A proline at the start of a short helix marks this site on a C-methyltransferase domain-containing protein, with a tryptophan and a phenylalanine in nearby loops. The binder is a 118-residue nanobody. All structures and binding effects described here come from computation, and none has been measured.

Target sequence: MKPSIYSTFGRNVRRAKAELSEFITDQIKNGKTVYVYGASTRGNTILQYCRLDHRLIKKATDANPEKWGLRTPGTEIPIVSKEEARRDNPDFFLVLPHHFLKEITREEEKYLESGGKFIVPLPRFQVLETN

Starting nanobody: QVQLQESGGGLVQAGGSLRLSCAASAAKSRVKGMGWYRQAPGKERAAAAAAAAEKRRLAADSVKGRFTISRDNAKNTVYLQMNSLKPEDTAVYYCAAGDDSPGGQTYWGQGTQVTVSS

Predicted complex (target, then binder):
Amino acid sequence: MKPSIYSTFGRNVRRAKAELSEFITDQIKNGKTVYVYGASTRGNTILQYCRLDHRLIKKATDANPEKWGLRTPGTEIPIVSKEEARRDNPDFFLVLPHHFLKEITREEEKYLESGGKFIVPLPRFQVLETN
Amino acid sequence: QVQLQESGGGLVQAGGSLRLSCAASAAKSRVKGMGWYRQAPGKERAAAAAAAAEKRRLAADSVKGRFTISRDNAKNTVYLQMNSLKPEDTAVYYCAAGDDSPGGQTYWGQGTQVTVSS
Repeated sequence: MKPSIYSTFGRNVRRAKAELSEFITDQIKNGKTVYVYGASTRGNTILQYCRLDHRLIKKATDANPEKWGLRTPGTEIPIVSKEEARRDNPDFFLVLPHHFLKEITREEEKYLESGGKFIVPLPRFQVLETN
Repeated sequence: QVQLQESGGGLVQAGGSLRLSCAASAAKSRVKGMGWYRQAPGKERAAAAAAAAEKRRLAADSVKGRFTISRDNAKNTVYLQMNSLKPEDTAVYYCAAGDDSPGGQTYWGQGTQVTVSS
């Protein structure tokens, strides 16, 4: 027996969908900006399932230079460098690769210290900021 | 921990050719995308060509048909063959490499000057 990682992932995404979609839509309505952090296969699945597309989220960042200038599949969010995303200084980064949250927090320490925030949808929805 | 070593830049007459090389050290299986970018004075870096570890090759429209990118995956080395060079190709050419892991990093070389005289 094993807890299926497919069923665990699916349950976590379903649990987070309403909270994530509602939070992001409300922030956009209030004039805040949200960029995607990490354009991975699992991340794209979350975007598609939650219907978070280019109308709501204006850029996605990725470290792989081959992806810059492309768009996220199905959601059509332009993919840009981390340097460009930092210069734009969005109110939130939506951190889709949550298993790497510790490394991302360290790398984006200055963004967080300046008032930026992370939205972390998995395993449970949360918003992170520096105290 | 990835260092990029660029070589092959210099001065060349219009119509000429140059071949740039960029070797990535210590970045074995984690380096997925490598490419060449150029920066003219007062502008942001722009893609000159990009190659994946696998099989994709992309070229900017302004250099399409003139620049060819290739990669030696065993050496983590990417090459840029630049033919039919024009004065507007004058720029600092940067090698970039990135891993494909979520939360990965982008690494940049120091740049190599390419100057095309008329």

Numbering runs sequentially along each chain, without an antibody scheme. At the outset, the target's proline, P65, lies against the binder's Y37 and A96, while the binder's CDR3 loop reaches the target's W68, K82 and F100. Each mutant is made from the running best and compared with it.

## G103A + Q105N

In the binder's CDR3, G103 grazes the target's K82, P97, I104 and E107, while Q105 brushes A63, K82 and E107. Predicted affinity is essentially unchanged, and the starting design stays. The new alanine rests against the target's F100 and I104, and the asparagine makes only glancing contacts. Either both effects are small or they cancel.

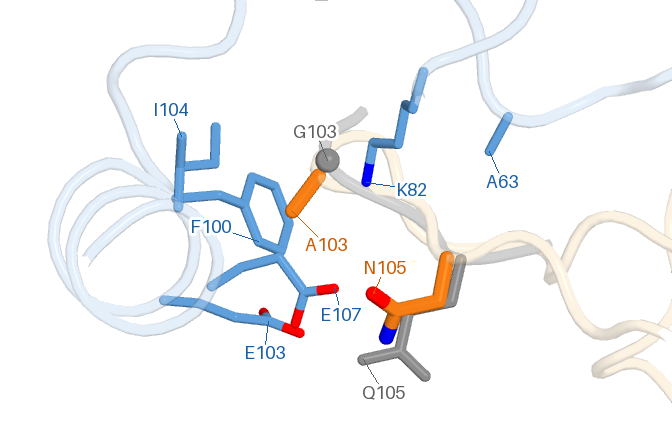
G103A + Q105N near the target's K82, F100, I104 and E107, with old side chains gray, new ones orange and target residues blue. Throughout, dashed lines are the polar contacts of just the one model drawn; the text follows the consensus of the predictions, so the two can differ.

## A96I

The binder's A96, at the base of CDR3, sits against the target's P65. With isoleucine there, predicted affinity decreases, and the change is dropped. The complex cannot be modelled reliably, perhaps because a branched side chain overfills a space that suits a methyl group.

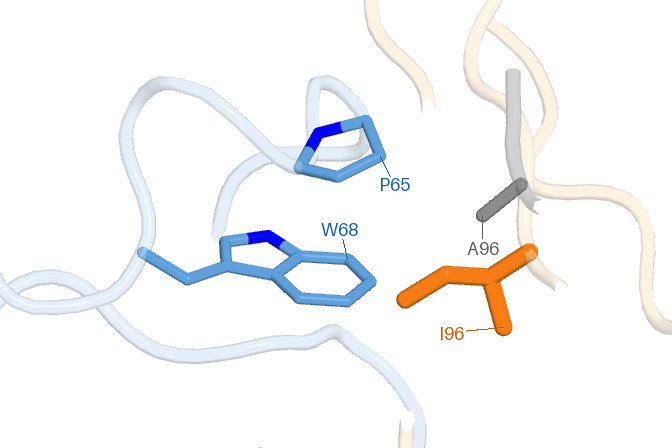
A96I beside the target's P65 and W68.

## G33Y

G33 in the binder's CDR1 lightly touches the target's N64 and P65. The tyrosine mutant is expected to be a much weaker binder and is set aside. No dependable binding mode emerges, which suggests that there is no room for a ring this close to the target.

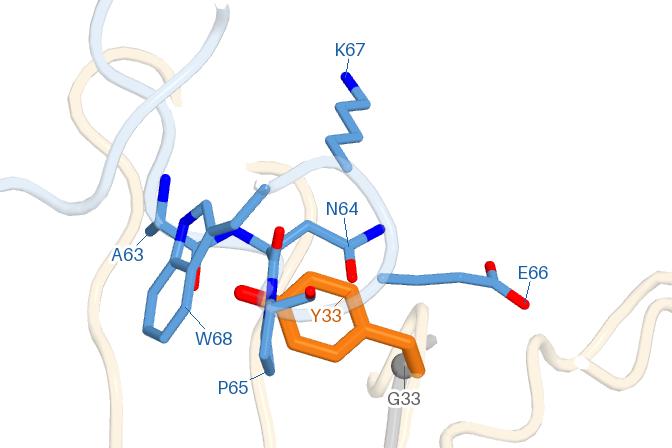
G33Y, overlaid on the earlier design's pose, by the target's N64, P65 and E66.

## A97F

The binder's A97, in CDR3, only skims the target's P65. Phenylalanine makes a poorer predicted binder, so alanine stays. The mutant's placement is uncertain. An aromatic ring can pair well with proline, but here its bulk probably disturbs the base of the loop.

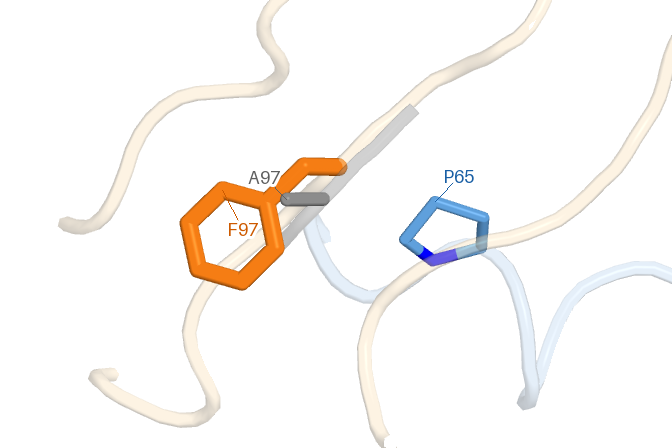
A97F near the target's P65.

## A97S

The same alanine, with its faint contact to the target's P65, now becomes serine. The two designs perform about equally in silico, and the original is retained. Serine grazes the target's A63 and P65, while the binder's Y37 loses its hydrogen bond to the P65 backbone. Size seems to matter more than polarity at this position.

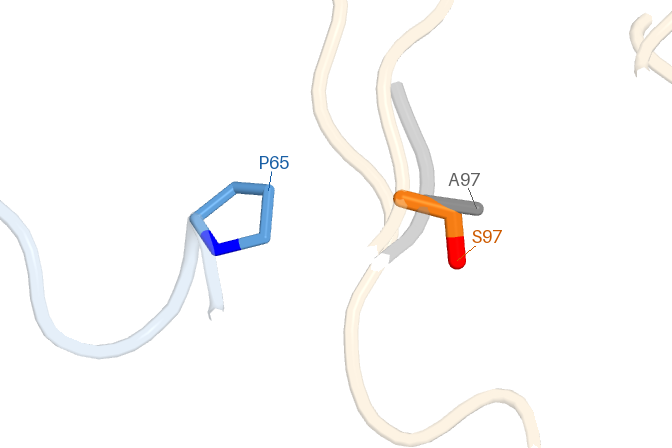
A97S near the target's P65.

## G98N + G104E

Both glycines belong to the binder's CDR3: G98 skirts the target's A63, N64 and P65, and the G104 backbone hydrogen-bonds to the target's K82. Predicted affinity falls sharply, and neither substitution is kept. With no trustworthy model of the complex, the cause is open. Glutamate might in principle pair with the lysine, but either new side chain could crowd a closely fitting loop.

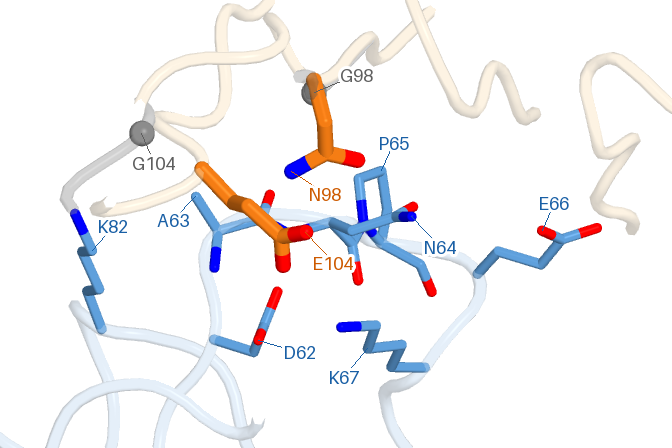
G98N + G104E, overlaid on the earlier design's pose, near the target's A63, N64, P65 and K82.

## G103I

This substitution returns to the binder's G103 and its light contacts with the target's K82, P97, I104 and E107. Predicted affinity increases, making this the running best. Isoleucine settles against the target's F100 and I104. The binder's Q105 also gains a hydrogen bond to the target's E107, while Y37 loses its bond to the P65 backbone. Alanine reached the same hydrophobic pair in the earlier double mutant without a net gain, so the larger side chain probably covers it more fully.

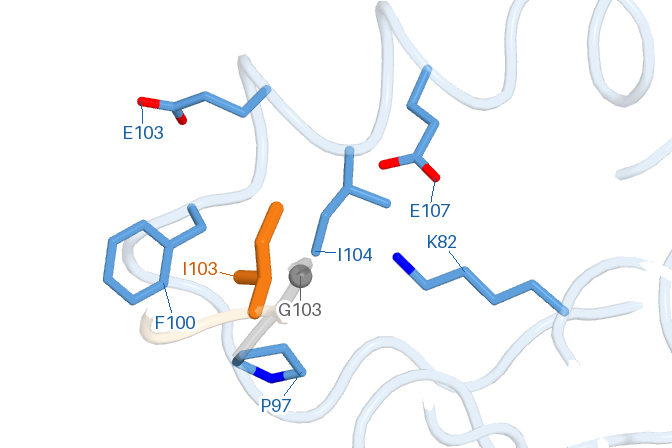
G103I among the target's K82, F100, I104 and E107.

## G35I + P102L

The binder's G35, in CDR1, just reaches the target's P65, and its P102, in CDR3, leans on the target's F100. Predicted binding holds about level, so the pair is not adopted. Isoleucine now presses against the target's P65 and E66, and leucine against P97 and F100. The extra contact may be offset by crowding, or by losing the rigidity that proline gives the loop.

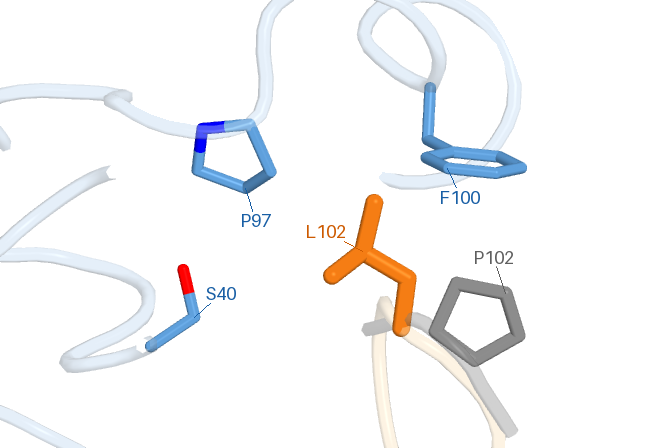
P102L with the target's S40, P97 and F100.

## I103V

The binder's I103, which lies against the target's F100 and I104, is shortened by one carbon. Valine underperforms in silico, and isoleucine remains. The mutant still meets both residues, and adds contact with the target's E103 and a backbone hydrogen bond to K82. Those contacts do not explain the decline, though valine may fill the hydrophobic patch less well.

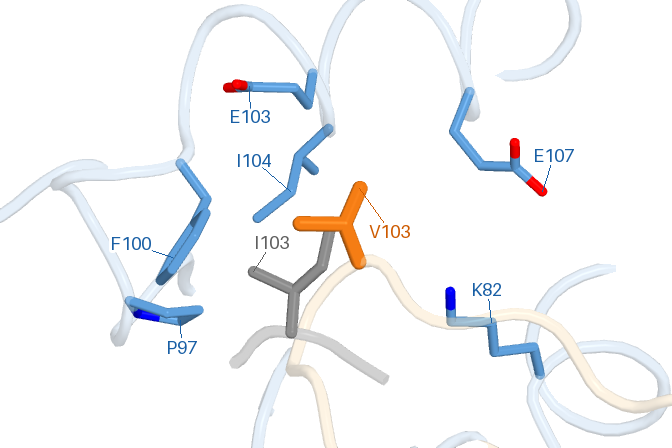
I103V among the target's K82, F100, E103 and I104.

## G98P

The binder's G98 passes lightly over the target's A63, N64 and P65. Proline yields a far poorer predicted binder and is discarded. The mutant has no well-defined position on the target. Proline restricts the backbone and removes its amide hydrogen, either of which could distort CDR3.

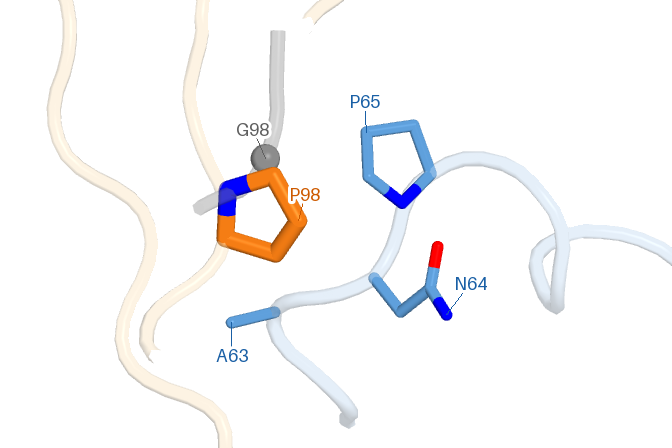
G98P beside the target's A63, N64 and P65.

## K32I + G98A

K32 in the binder's CDR1 brushes the target's N64 and E66, and G98 has its slight contacts with A63, N64 and P65. This mutant is expected to be a stronger binder, and both substitutions carry forward. Isoleucine keeps the same marginal contacts, while alanine now sits against the target's N64. A methyl group may fill a small gap without the constraints of proline, but the gain cannot be assigned to either substitution alone.

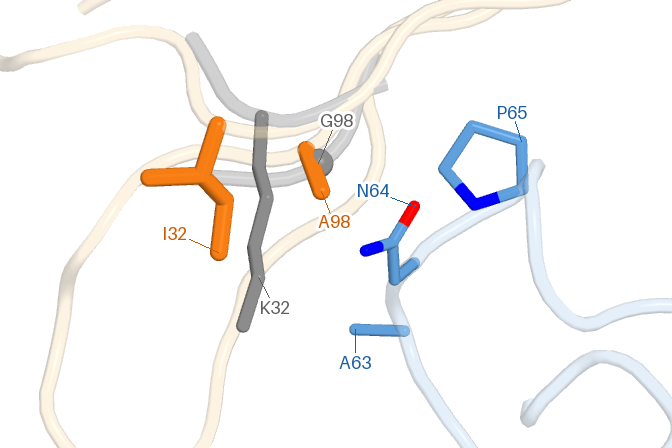
K32I + G98A near the target's A63, N64 and P65.

## G104Y + T106K

In CDR3, the binder's G104 hydrogen-bonds through its backbone to the target's K82. Its T106 bonds to the target's A63 backbone and rests on W68. Predicted affinity drops steeply, and the running best stands. No credible complex is obtained. Lysine removes threonine's hydroxyl and tyrosine adds bulk to a tight stretch, so either could be responsible.

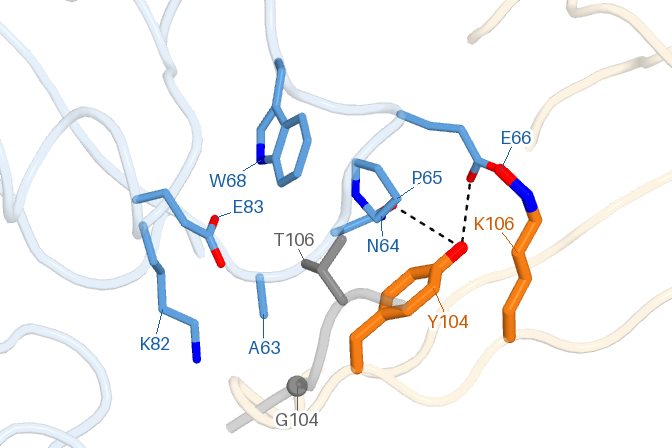
G104Y + T106K near the target's A63, W68 and K82.

## G35A

The binder's G35, still only in faint contact with the target's P65, gains a methyl group. The mutant outperforms the running best in silico and takes its place. Alanine fits against the proline ring, plausibly closing a small nonpolar gap. Isoleucine brought no net gain here, although its pairing with P102L clouds the comparison.

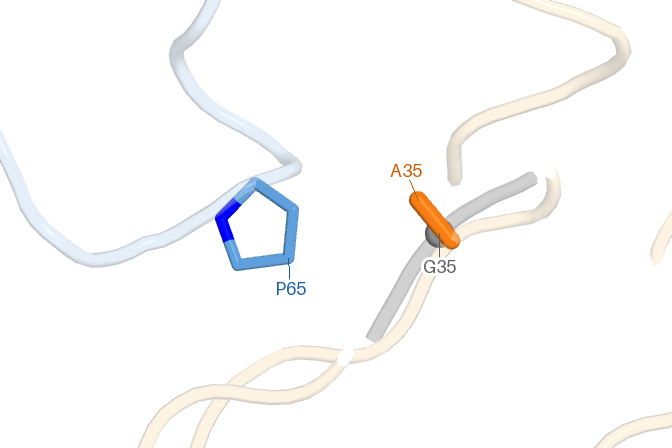
G35A beside the target's P65.

## S29V

S29 in the binder's CDR1 has no persistent contact with the target. Valine leaves predicted affinity about where it was and is not taken up. It makes no lasting contact either, as fits a position outside the interface.

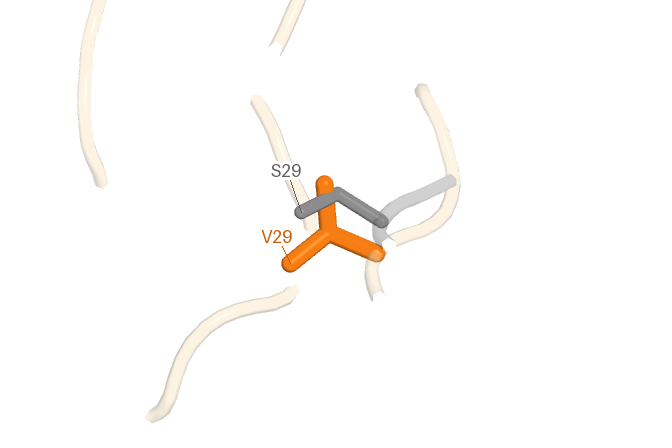
S29V, with no target residue close enough to draw.

## G33W

The binder's G33 now grazes the target's N64, P65 and E66. With tryptophan, the design underperforms badly in silico, so glycine stays. As with tyrosine, the binding mode is unresolved, and a lack of space is the likely reason.

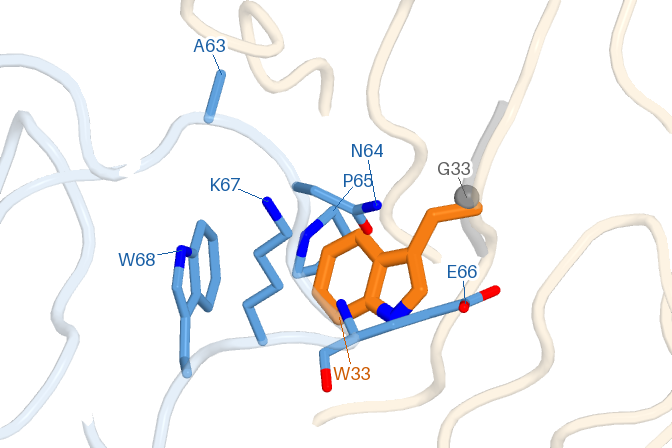
G33W, overlaid on the earlier design's pose, by the target's N64, P65 and E66.

## G33A + A52F

G33 lies lightly along the target's N64, P65 and E66, while A52 in the binder's CDR2 rests against E66. The result is a much weaker predicted binder, and both changes are dropped. The complex again cannot be placed with confidence. Position 33 may not accept even a methyl group, but phenylalanine crowding the target's E66 could equally account for the loss.

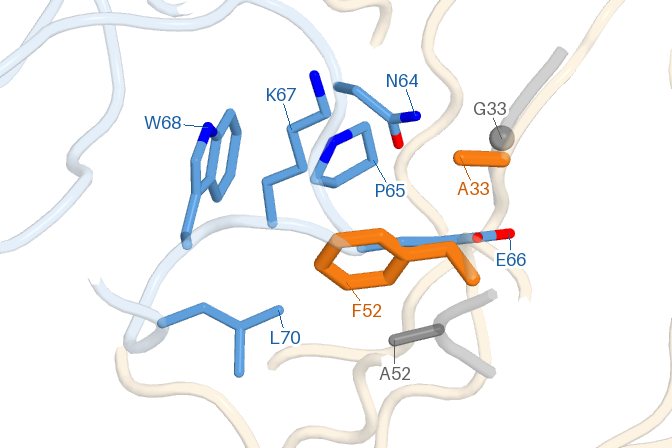
G33A + A52F, overlaid on the earlier design's pose, near the target's N64, P65, E66 and L70.

## L58P

The binder's L58, in CDR2, makes no sustained contact with the target. Predicted affinity hardly moves with proline, and leucine is retained. Proline also stays clear of the target, which probably explains why it is tolerated.

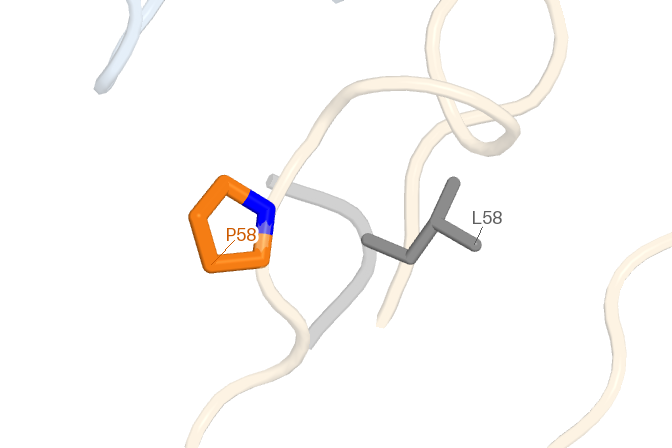
L58P, with the old binder overlaid on the new pose and no target residue close enough to draw.

## What the target wants

The best design overall carries K32I + G35A + G98A + G103I. It is a far better predicted binder than the start, with an interface modelled at moderate confidence.

Final nanobody: QVQLQESGGGLVQAGGSLRLSCAASAAKSRVIGMAWYRQAPGKERAAAAAAAAEKRRLAADSVKGRFTISRDNAKNTVYLQMNSLKPEDTAVYYCAAADDSPIGQTYWGQGTQVTVSS

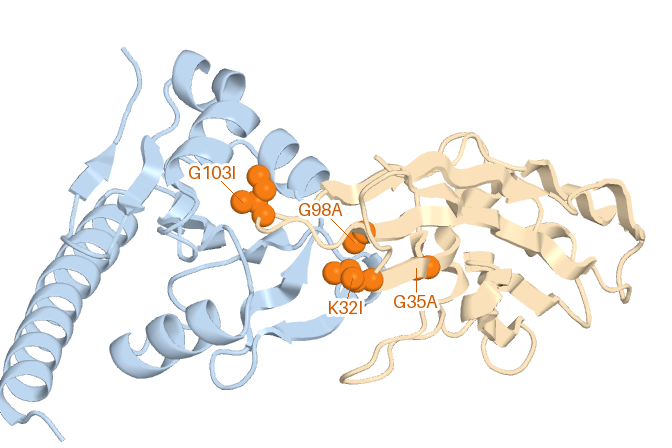
The final complex, with the target pale blue, the binder pale orange and side chains that differ from the start as orange spheres.

Around the target's N64, P65 and E66, the predictions favor small side chains. The binder's A35 and A96 meet P65, A98 meets N64, and A52 meets E66, which also hydrogen-bonds to the binder's M34 backbone. The target's F100 and I104 welcome a larger hydrophobic group, with isoleucine the best residue tried at binder position 103 and P102 alongside it.

The rest of the modelled interface combines aromatic contact with hydrogen bonds. The binder's Y37, T106 and W108 gather around the target's W68. The backbones of the binder's I103 and G104 bond to the target's K82, Q105 bonds to E107, and T106 to the A63 backbone.

The predictions disfavor bulk at binder positions 33, 96 and 97, and proline at 98. They also suggest keeping A52, G104 and T106, though these were changed only in pairs. The pattern they favor is a close fit of glycines and alanines around the target's proline, with a larger nonpolar side chain reserved for the patch at its F100 and I104.